Side-chain changes in a nanobody against a PilT domain protein

The target, a PilT protein domain protein from Spirochaetia: MKRILIDTNIILDYLMNRDPFFENSKKIIDLCVNNIIECYIAAHTITNLFYILRKYYSYSERKEIILELYKIFTIIPIDDKKINLVLIDKDCKDIEDGLQIECAKEYDLDYIVTRNTSDFFNSKIKAIEHNIFITLIE

The starting nanobody: QVQLQESGGGLVQAGGSLRLSCKASGIFISRVDMTWYRQAPGKERELVALITKDGDIKTVDSVKGRFTISRDNVQNTVYLEMNNLKPEDTAVYYCNARTYYLRIDYWGQGTQVTVSS

Backbone model:
């Protein structure tokens, strides 16, 4: 059973019905729900979703959405060690992606599943596009 | 972890009655849409009856007046009362929960209902 970190953008594409990524994001989420794969998100994905969704959903609605996500994903905590590692990494161009990489490393996950692997070029944990990952599982 | 467990299936003579139960854990049935589906051998799974999170009920014409969906939010259990059963009601009956925002479907394993002539 593959153990994967789900990039925040996969969840956003599903929630916001963003073509052309929606269908593959839905397939990834369905694999998680059916326990075909073990699915993880970094804790800061939760706060990012809460902020981004503020333009579309009320405060109480956003809480309900996050509670639905809690039933699907295992949350990897963010601590000061991971934050420090990201901040001192001269190759890190995006702190949020860096924190996802450090979470995947800590749990020794098989992949980071994303729609854009270039965002994770510096990751020791292999990044894979969701469309390609789906063909590996099929 | 969300789990749905159906029970109450079995063998019954035509004209008889059965009550199916679906006990949920890891999810509150009052916050989701609950649906009974059935699947006869060689056929596609079909919706039988649904109760929305707000309490609105829909039942397909082929079972209308014979089957009643209900729920007990305290026991976290959905029921399907099946009366005047016919051989064409023979199928595996599945409980489904669909979440409101993410529209995630959770399924039970099913319970067999067999109606003899």

Every structure and outcome here was computed, and none rests on a binding measurement. Numbering runs sequentially along each chain.

The site was mostly helical, with a hydrophobic patch (target Y14, L15, V33, I65, L69 and I72) beside acidic E61, E64 and E68. The binder met it mainly through CDR3. Binder T99 and the backbone from Y100 to L102 hydrogen-bonded to target E68, while Y101, L102, I104 and Y106 lay against the surface. Binder V2 and G26 met target K71. Each trial altered the working design, meaning the best so far.

Trial 1. R31G+L102H was predicted to be very harmful, leaving no reliable binding pose. Binder L102 had nestled among target Y14, L15, E68 and L69, whereas R31 only grazed target E64. A polar histidine may suit that largely greasy spot poorly, though glycine could also have loosened CDR1.

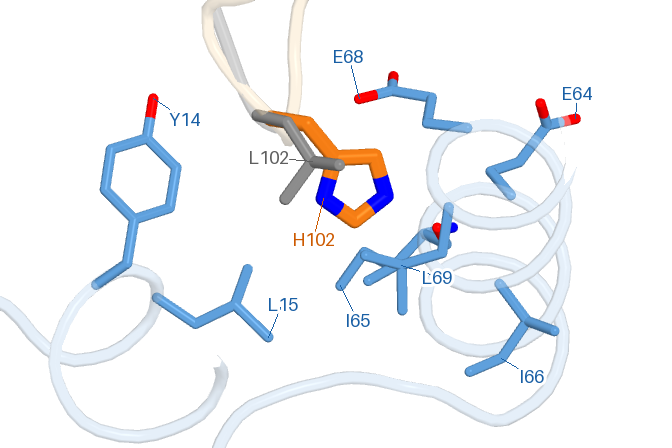
L102H overlaid on the earlier pose near target Y14, L15, E68 and L69, with the old side chain gray, the new one orange and target residues blue. In every panel, a dashed line is a polar contact in that particular model; the text follows the consensus of the predictions, so the two can differ.

Trial 2. Y101F+D105T was predicted to be harmless but brought no gain. Binder F101 kept the tyrosine's contacts with target Y57, E61, E64, I65 and E68, suggesting that the hydroxyl was dispensable. T105 gave up a faint touch on target V33. Nearby contacts shifted, with the backbone bond to target Y14 passing from L102 to F101.

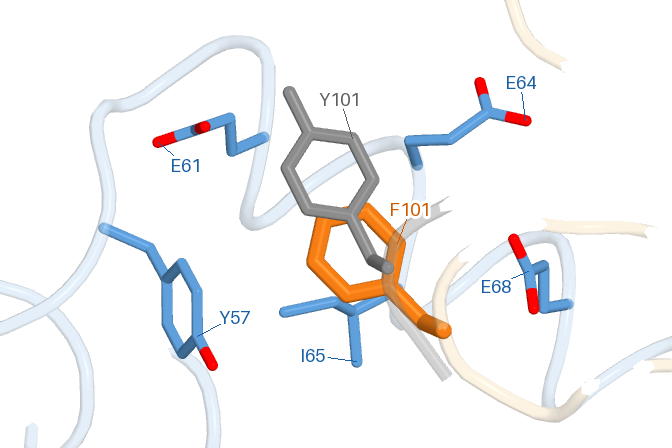
Y101F with target Y57, E61, E64, I65 and E68.

Trial 3. K53R+T99S was predicted to be helpful and became the working design. Binder K53 in CDR2 had lacked a stable partner, but R53 formed a salt bridge with target E64. S99 kept the hydroxyl and the hydrogen bond to target E68. Arginine's longer reach is a plausible explanation, although neither change was tested alone.

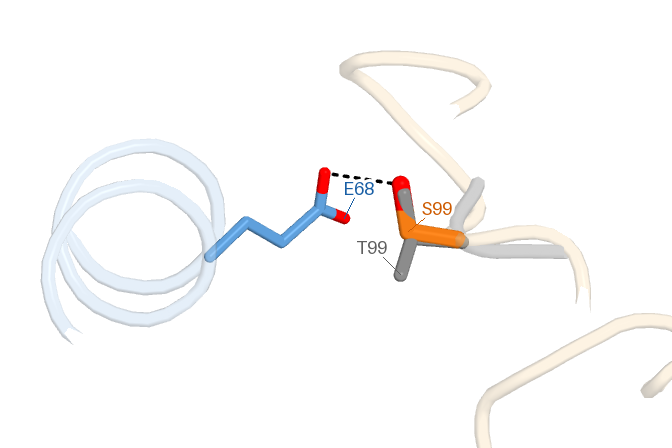
T99S beside target E68.

Trial 4. I27D+R103K came out as harmless in the prediction and was not kept. Binder D27 lost the isoleucine's light touch on target K71, despite their opposite charges, and K103 merely brushed target Y14. The G26 bond to target K71 and the I104 contact with target I72 also disappeared, at no evident cost.

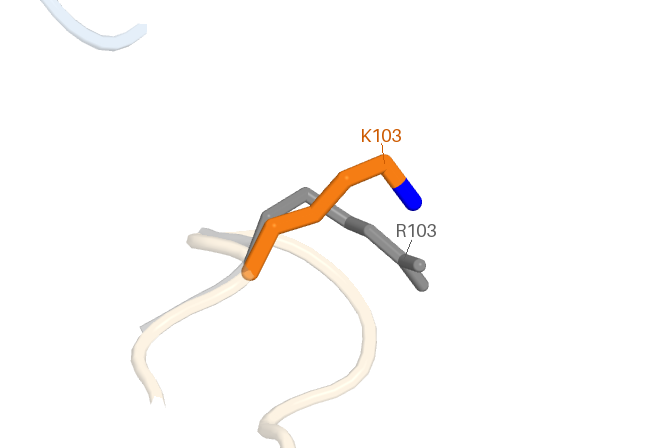
R103K, with no target residue close enough to draw.

Trial 5. R31L+Y100F+Y101F was predicted to be severely harmful, and the complex could not be modelled reliably. Phenylalanine at binder position 101 had already been tolerated, so suspicion fell on the lost charge of R31 near target E64 or the lost hydroxyl of Y100. Since Y100 bonded to target E68 through its backbone, its contacts offered no clear explanation.

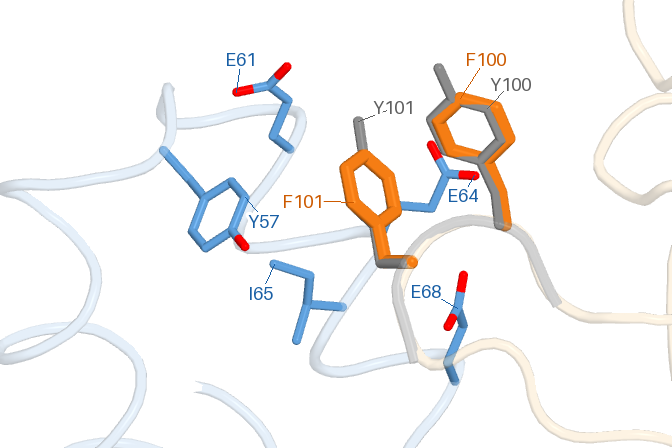
Y100F and Y101F with target Y57, E61, E64, I65 and E68.

Trial 6. For G26T+Y101Q, the predicted effect was very harmful, with no dependable pose. Glutamine removed the ring that binder Y101 had spread across target Y57, I65 and the neighboring glutamates. Threonine may also have strained the CDR1 backbone where G26 bonded to target K71.

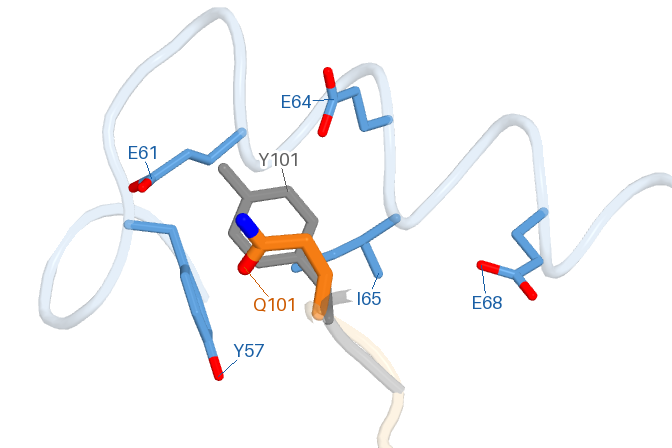
Y101Q with target Y57, E61, E64, I65 and E68.

Trial 7. I27D+Y101A+L102W was predicted to be strongly harmful, and no convincing complex emerged. Binder D27 had been tolerated before, pointing toward CDR3. Alanine could not cover the surface around target I65 as Y101 had, and tryptophan was probably too bulky for the leucine's place by target Y14 and L69.

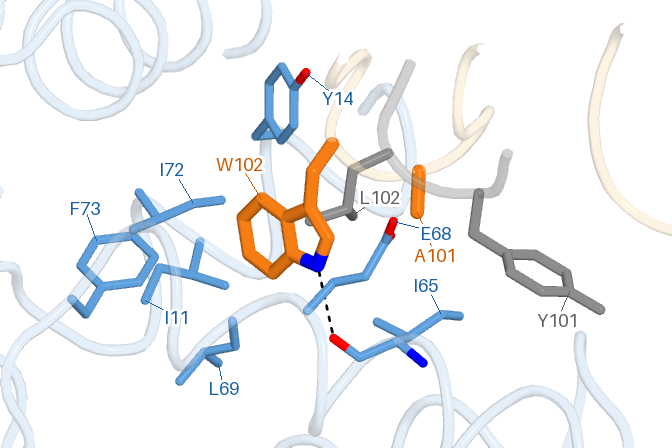
L102W and Y101A with target Y14, I65, E68, L69 and I72.

Trial 8. L102Y+Y106R proved very harmful in the prediction, leaving the binder's placement uncertain. Tyrosine may have crowded the space that binder L102 filled beside target L15 and L69. Arginine also put a charge where binder Y106 had rested against nonpolar target V33, so either change could have been responsible.

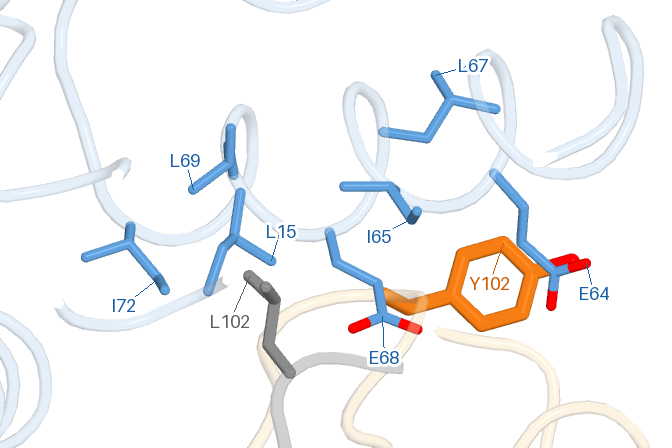
L102Y superimposed on the earlier pose near target L15, I65, E68 and L69.

Trial 9. I104V+D105Q was predicted to be helpful, and both changes were carried forward. The smaller binder V104 still met target V33 and I72 but no longer reached Y14. Q105 skimmed target V33, as the aspartate had, and also N34. Removing a charge beside a hydrophobic patch may have helped, but the contacts did not clearly explain the gain.

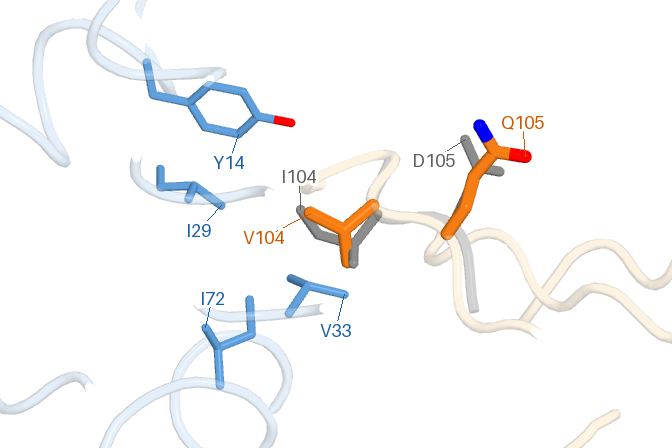
I104V and D105Q with target Y14, I29, V33 and I72.

Trial 10. S99N+R103V was predicted to be very harmful, yielding no trustworthy pose. Binder S99 had hydrogen-bonded to target E68, and the larger asparagine may not have fitted that geometry. R103 only brushed target Y14, but a branched, uncharged valine might have altered the loop's shape.

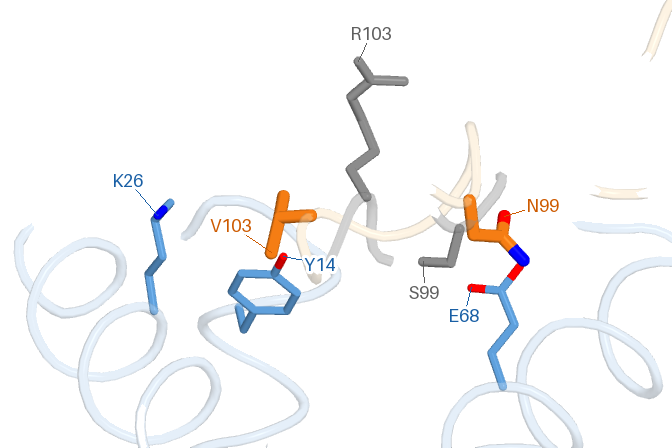
S99N and R103V placed on the earlier pose near target Y14, K26 and E68.

Trial 11. With Q105T+Y106M, the prediction was severely harmful and the binding mode unresolved. Threonine at binder position 105, beside target V33, had been tolerated in trial 2. That made the exchange of the flat Y106 ring on V33 for a flexible methionine the likelier cause, although trial 2 had lost that contact without penalty.

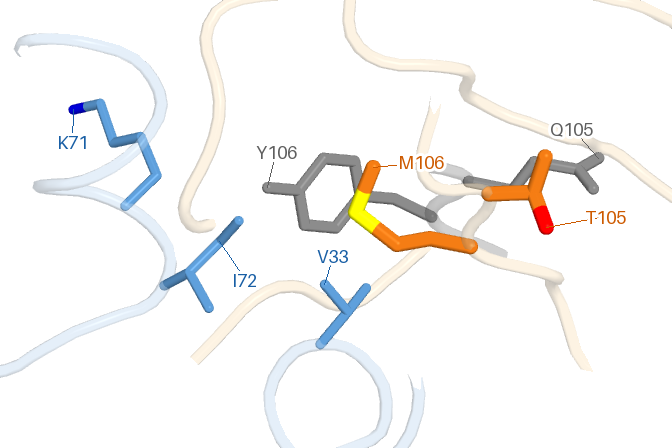
Y106M and Q105T with target V33, K71 and I72.

Trial 12. Y101E+Q105I was predicted to be strongly harmful, with no reliable complex. Glutamate replaced the ring of binder Y101 with a negative charge among target E61, E64 and E68, where repulsion would be expected. Q105 had only skimmed target V33 and N34, so its replacement seemed less likely to matter.

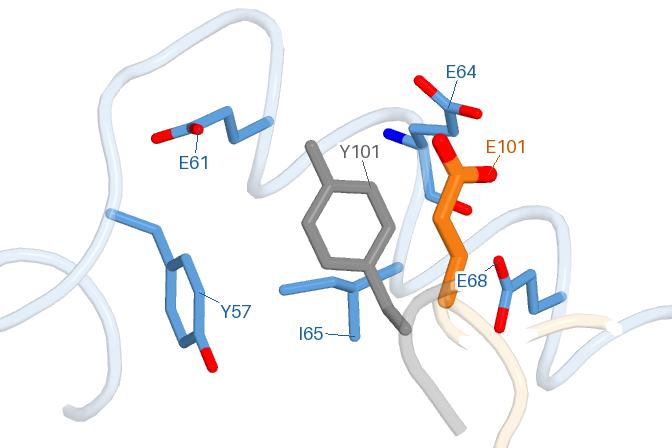
Y101E overlaid on the earlier pose among target Y57, E61, E64, I65 and E68.

Trial 13. Y101K+V104I was predicted to be very harmful, again without a settled pose. Isoleucine at binder position 104 had served against target V33 and I72 in earlier working designs, which implicated the lysine. Even a charge complementary to the target glutamates apparently could not replace the broad aromatic face of Y101.

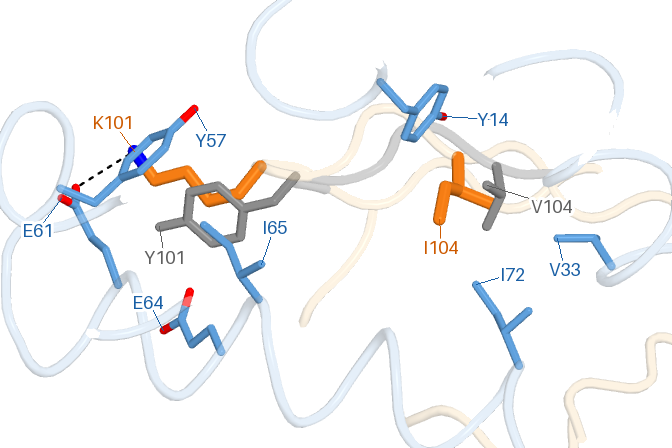
Y101K and V104I with target V33, Y57, E61, E64, I65 and I72.

Trial 14. G26L+S99G+L102V was predicted to be harmful, though the binder still held a pose. Binder L26 lost the backbone bond to target K71, and G99, lacking a hydroxyl, lost the bond to target E68. V102 kept its backbone bonds and its contacts with target L15, E68 and L69, but no longer leaned on Y14. Any of these losses could have contributed.

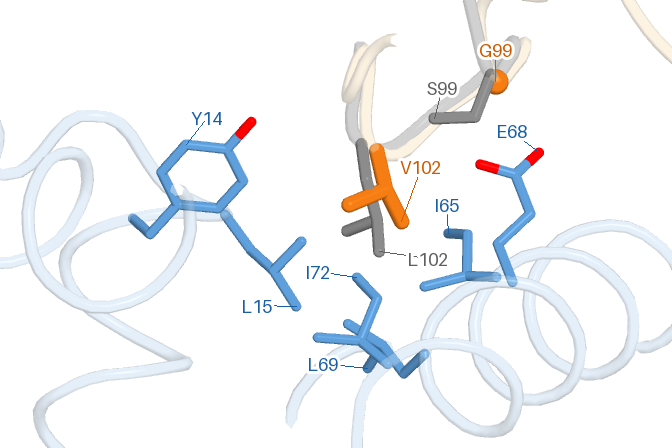
L102V and S99G with target Y14, L15, I65, E68, L69 and I72.

Trial 15. I27Y+F28E+R103K was predicted to be helpful and gave a new working design. Binder Y27 lay against target K71, where isoleucine had made no lasting contact, and aromatic rings pair well with lysine side chains. E28 stayed clear of the target, and K103 brushed target Y14 as the arginine had. The unchanged binder R31 gained a salt bridge to target E64, so CDR1 may have settled better as a whole.

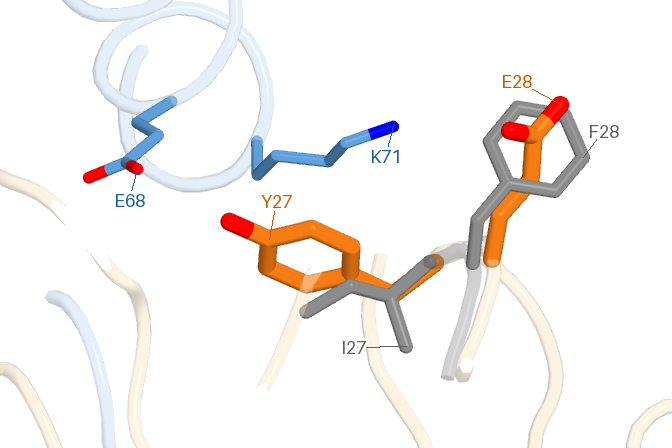
I27Y and F28E with target E68 and K71.

Trial 16. Y27T+L102V was predicted to be harmless, and the working design stayed as it was. Binder T27 still met target K71, and V102 kept all the leucine's partners, although the S99 bond to target E68 lapsed. Valine's acceptance here suggested that the harm in trial 14 owed more to G26L or S99G.

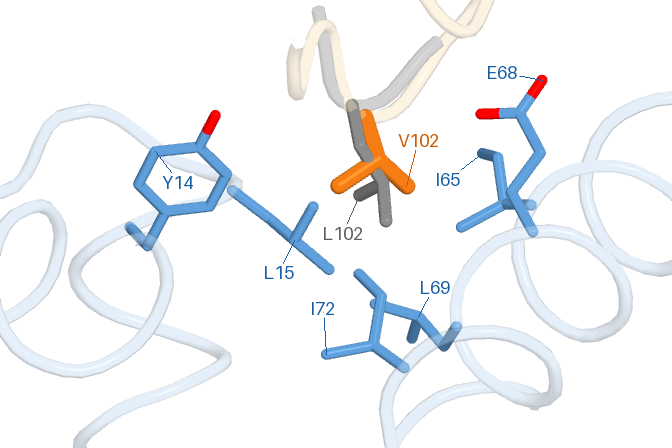
L102V with target Y14, L15, I65, E68, L69 and I72.

Trial 17. The prediction for Y100N+Y106M was very harmful, with no credible pose. Both changes removed binder rings, one where the backbone bonded to target E68 and one against target V33. The Y100 ring may have supported the loop's shape. Y106M had now featured in two large setbacks, but never alone.

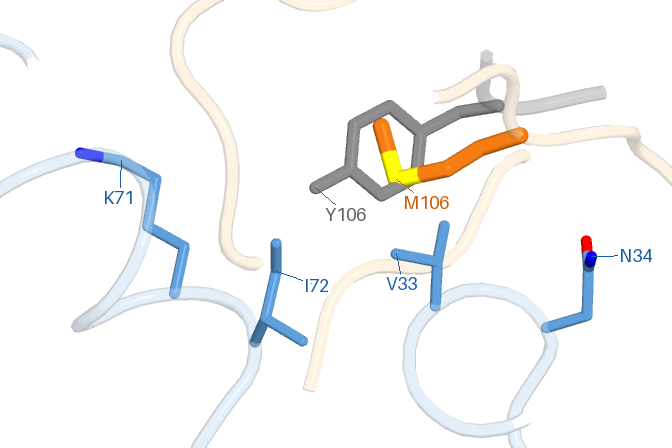
Y106M with target V33, N34, K71 and I72.

Trial 18. Y27Q+L102I+Q105G was predicted to be harmless and was not adopted. Binder Q27 maintained contact with target K71, and G105 still grazed target V33. I102 kept the backbone bonds and lay against target L15, E68 and L69, though no longer Y14. The S99 bond to target E68 was again lost without apparent cost.

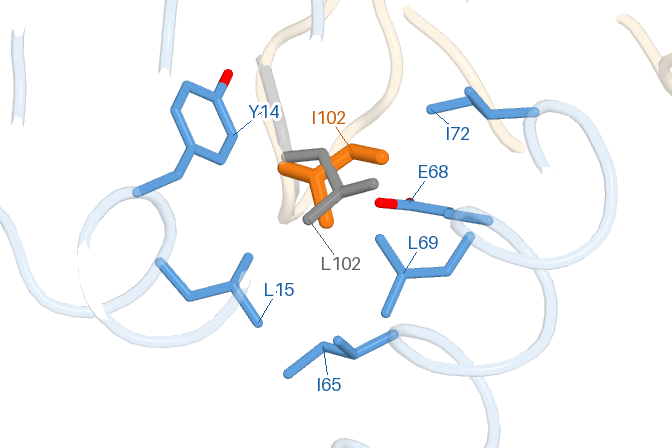
L102I with target Y14, L15, I65, E68, L69 and I72.

The best design came from trial 15 and carried I27Y+F28E+K53R+T99S+R103K+I104V+D105Q. It was predicted to be far better than the start, with moderate confidence in its modelled interface.

Its sequence: QVQLQESGGGLVQAGGSLRLSCKASGYEISRVDMTWYRQAPGKERELVALITRDGDIKTVDSVKGRFTISRDNVQNTVYLEMNNLKPEDTAVYYCNARSYYLKVQYWGQGTQVTVSS

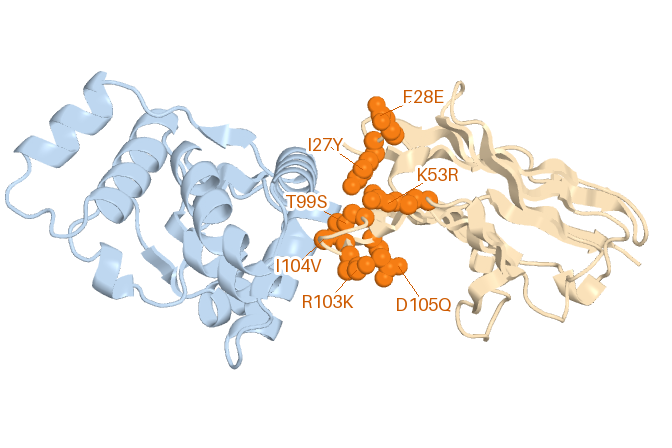
The whole final complex, with the target pale blue, the binder pale orange and side chains that differ from the start as orange spheres.

The predictions favored a CDR3 whose backbone at binder positions 100 to 102 bonded to target E68, with a small hydroxyl side chain at 99. They favored an aromatic ring at 101 across target Y57 and I65, leucine, valine or isoleucine at 102 by target L15 and L69, and valine or isoleucine at 104 against target V33 and I72. Around this core, they favored arginines at binder positions 31 and 53 facing target E64, and glycine at 26 beside target K71. Positions 27 and 105 accepted varied side chains.

The changes to avoid, on these predictions, were non-aromatic residues at binder position 101, rings at 102, and replacement of tyrosine at 100 or 106. Because every trial combined changes, each of these preferences remains an inference.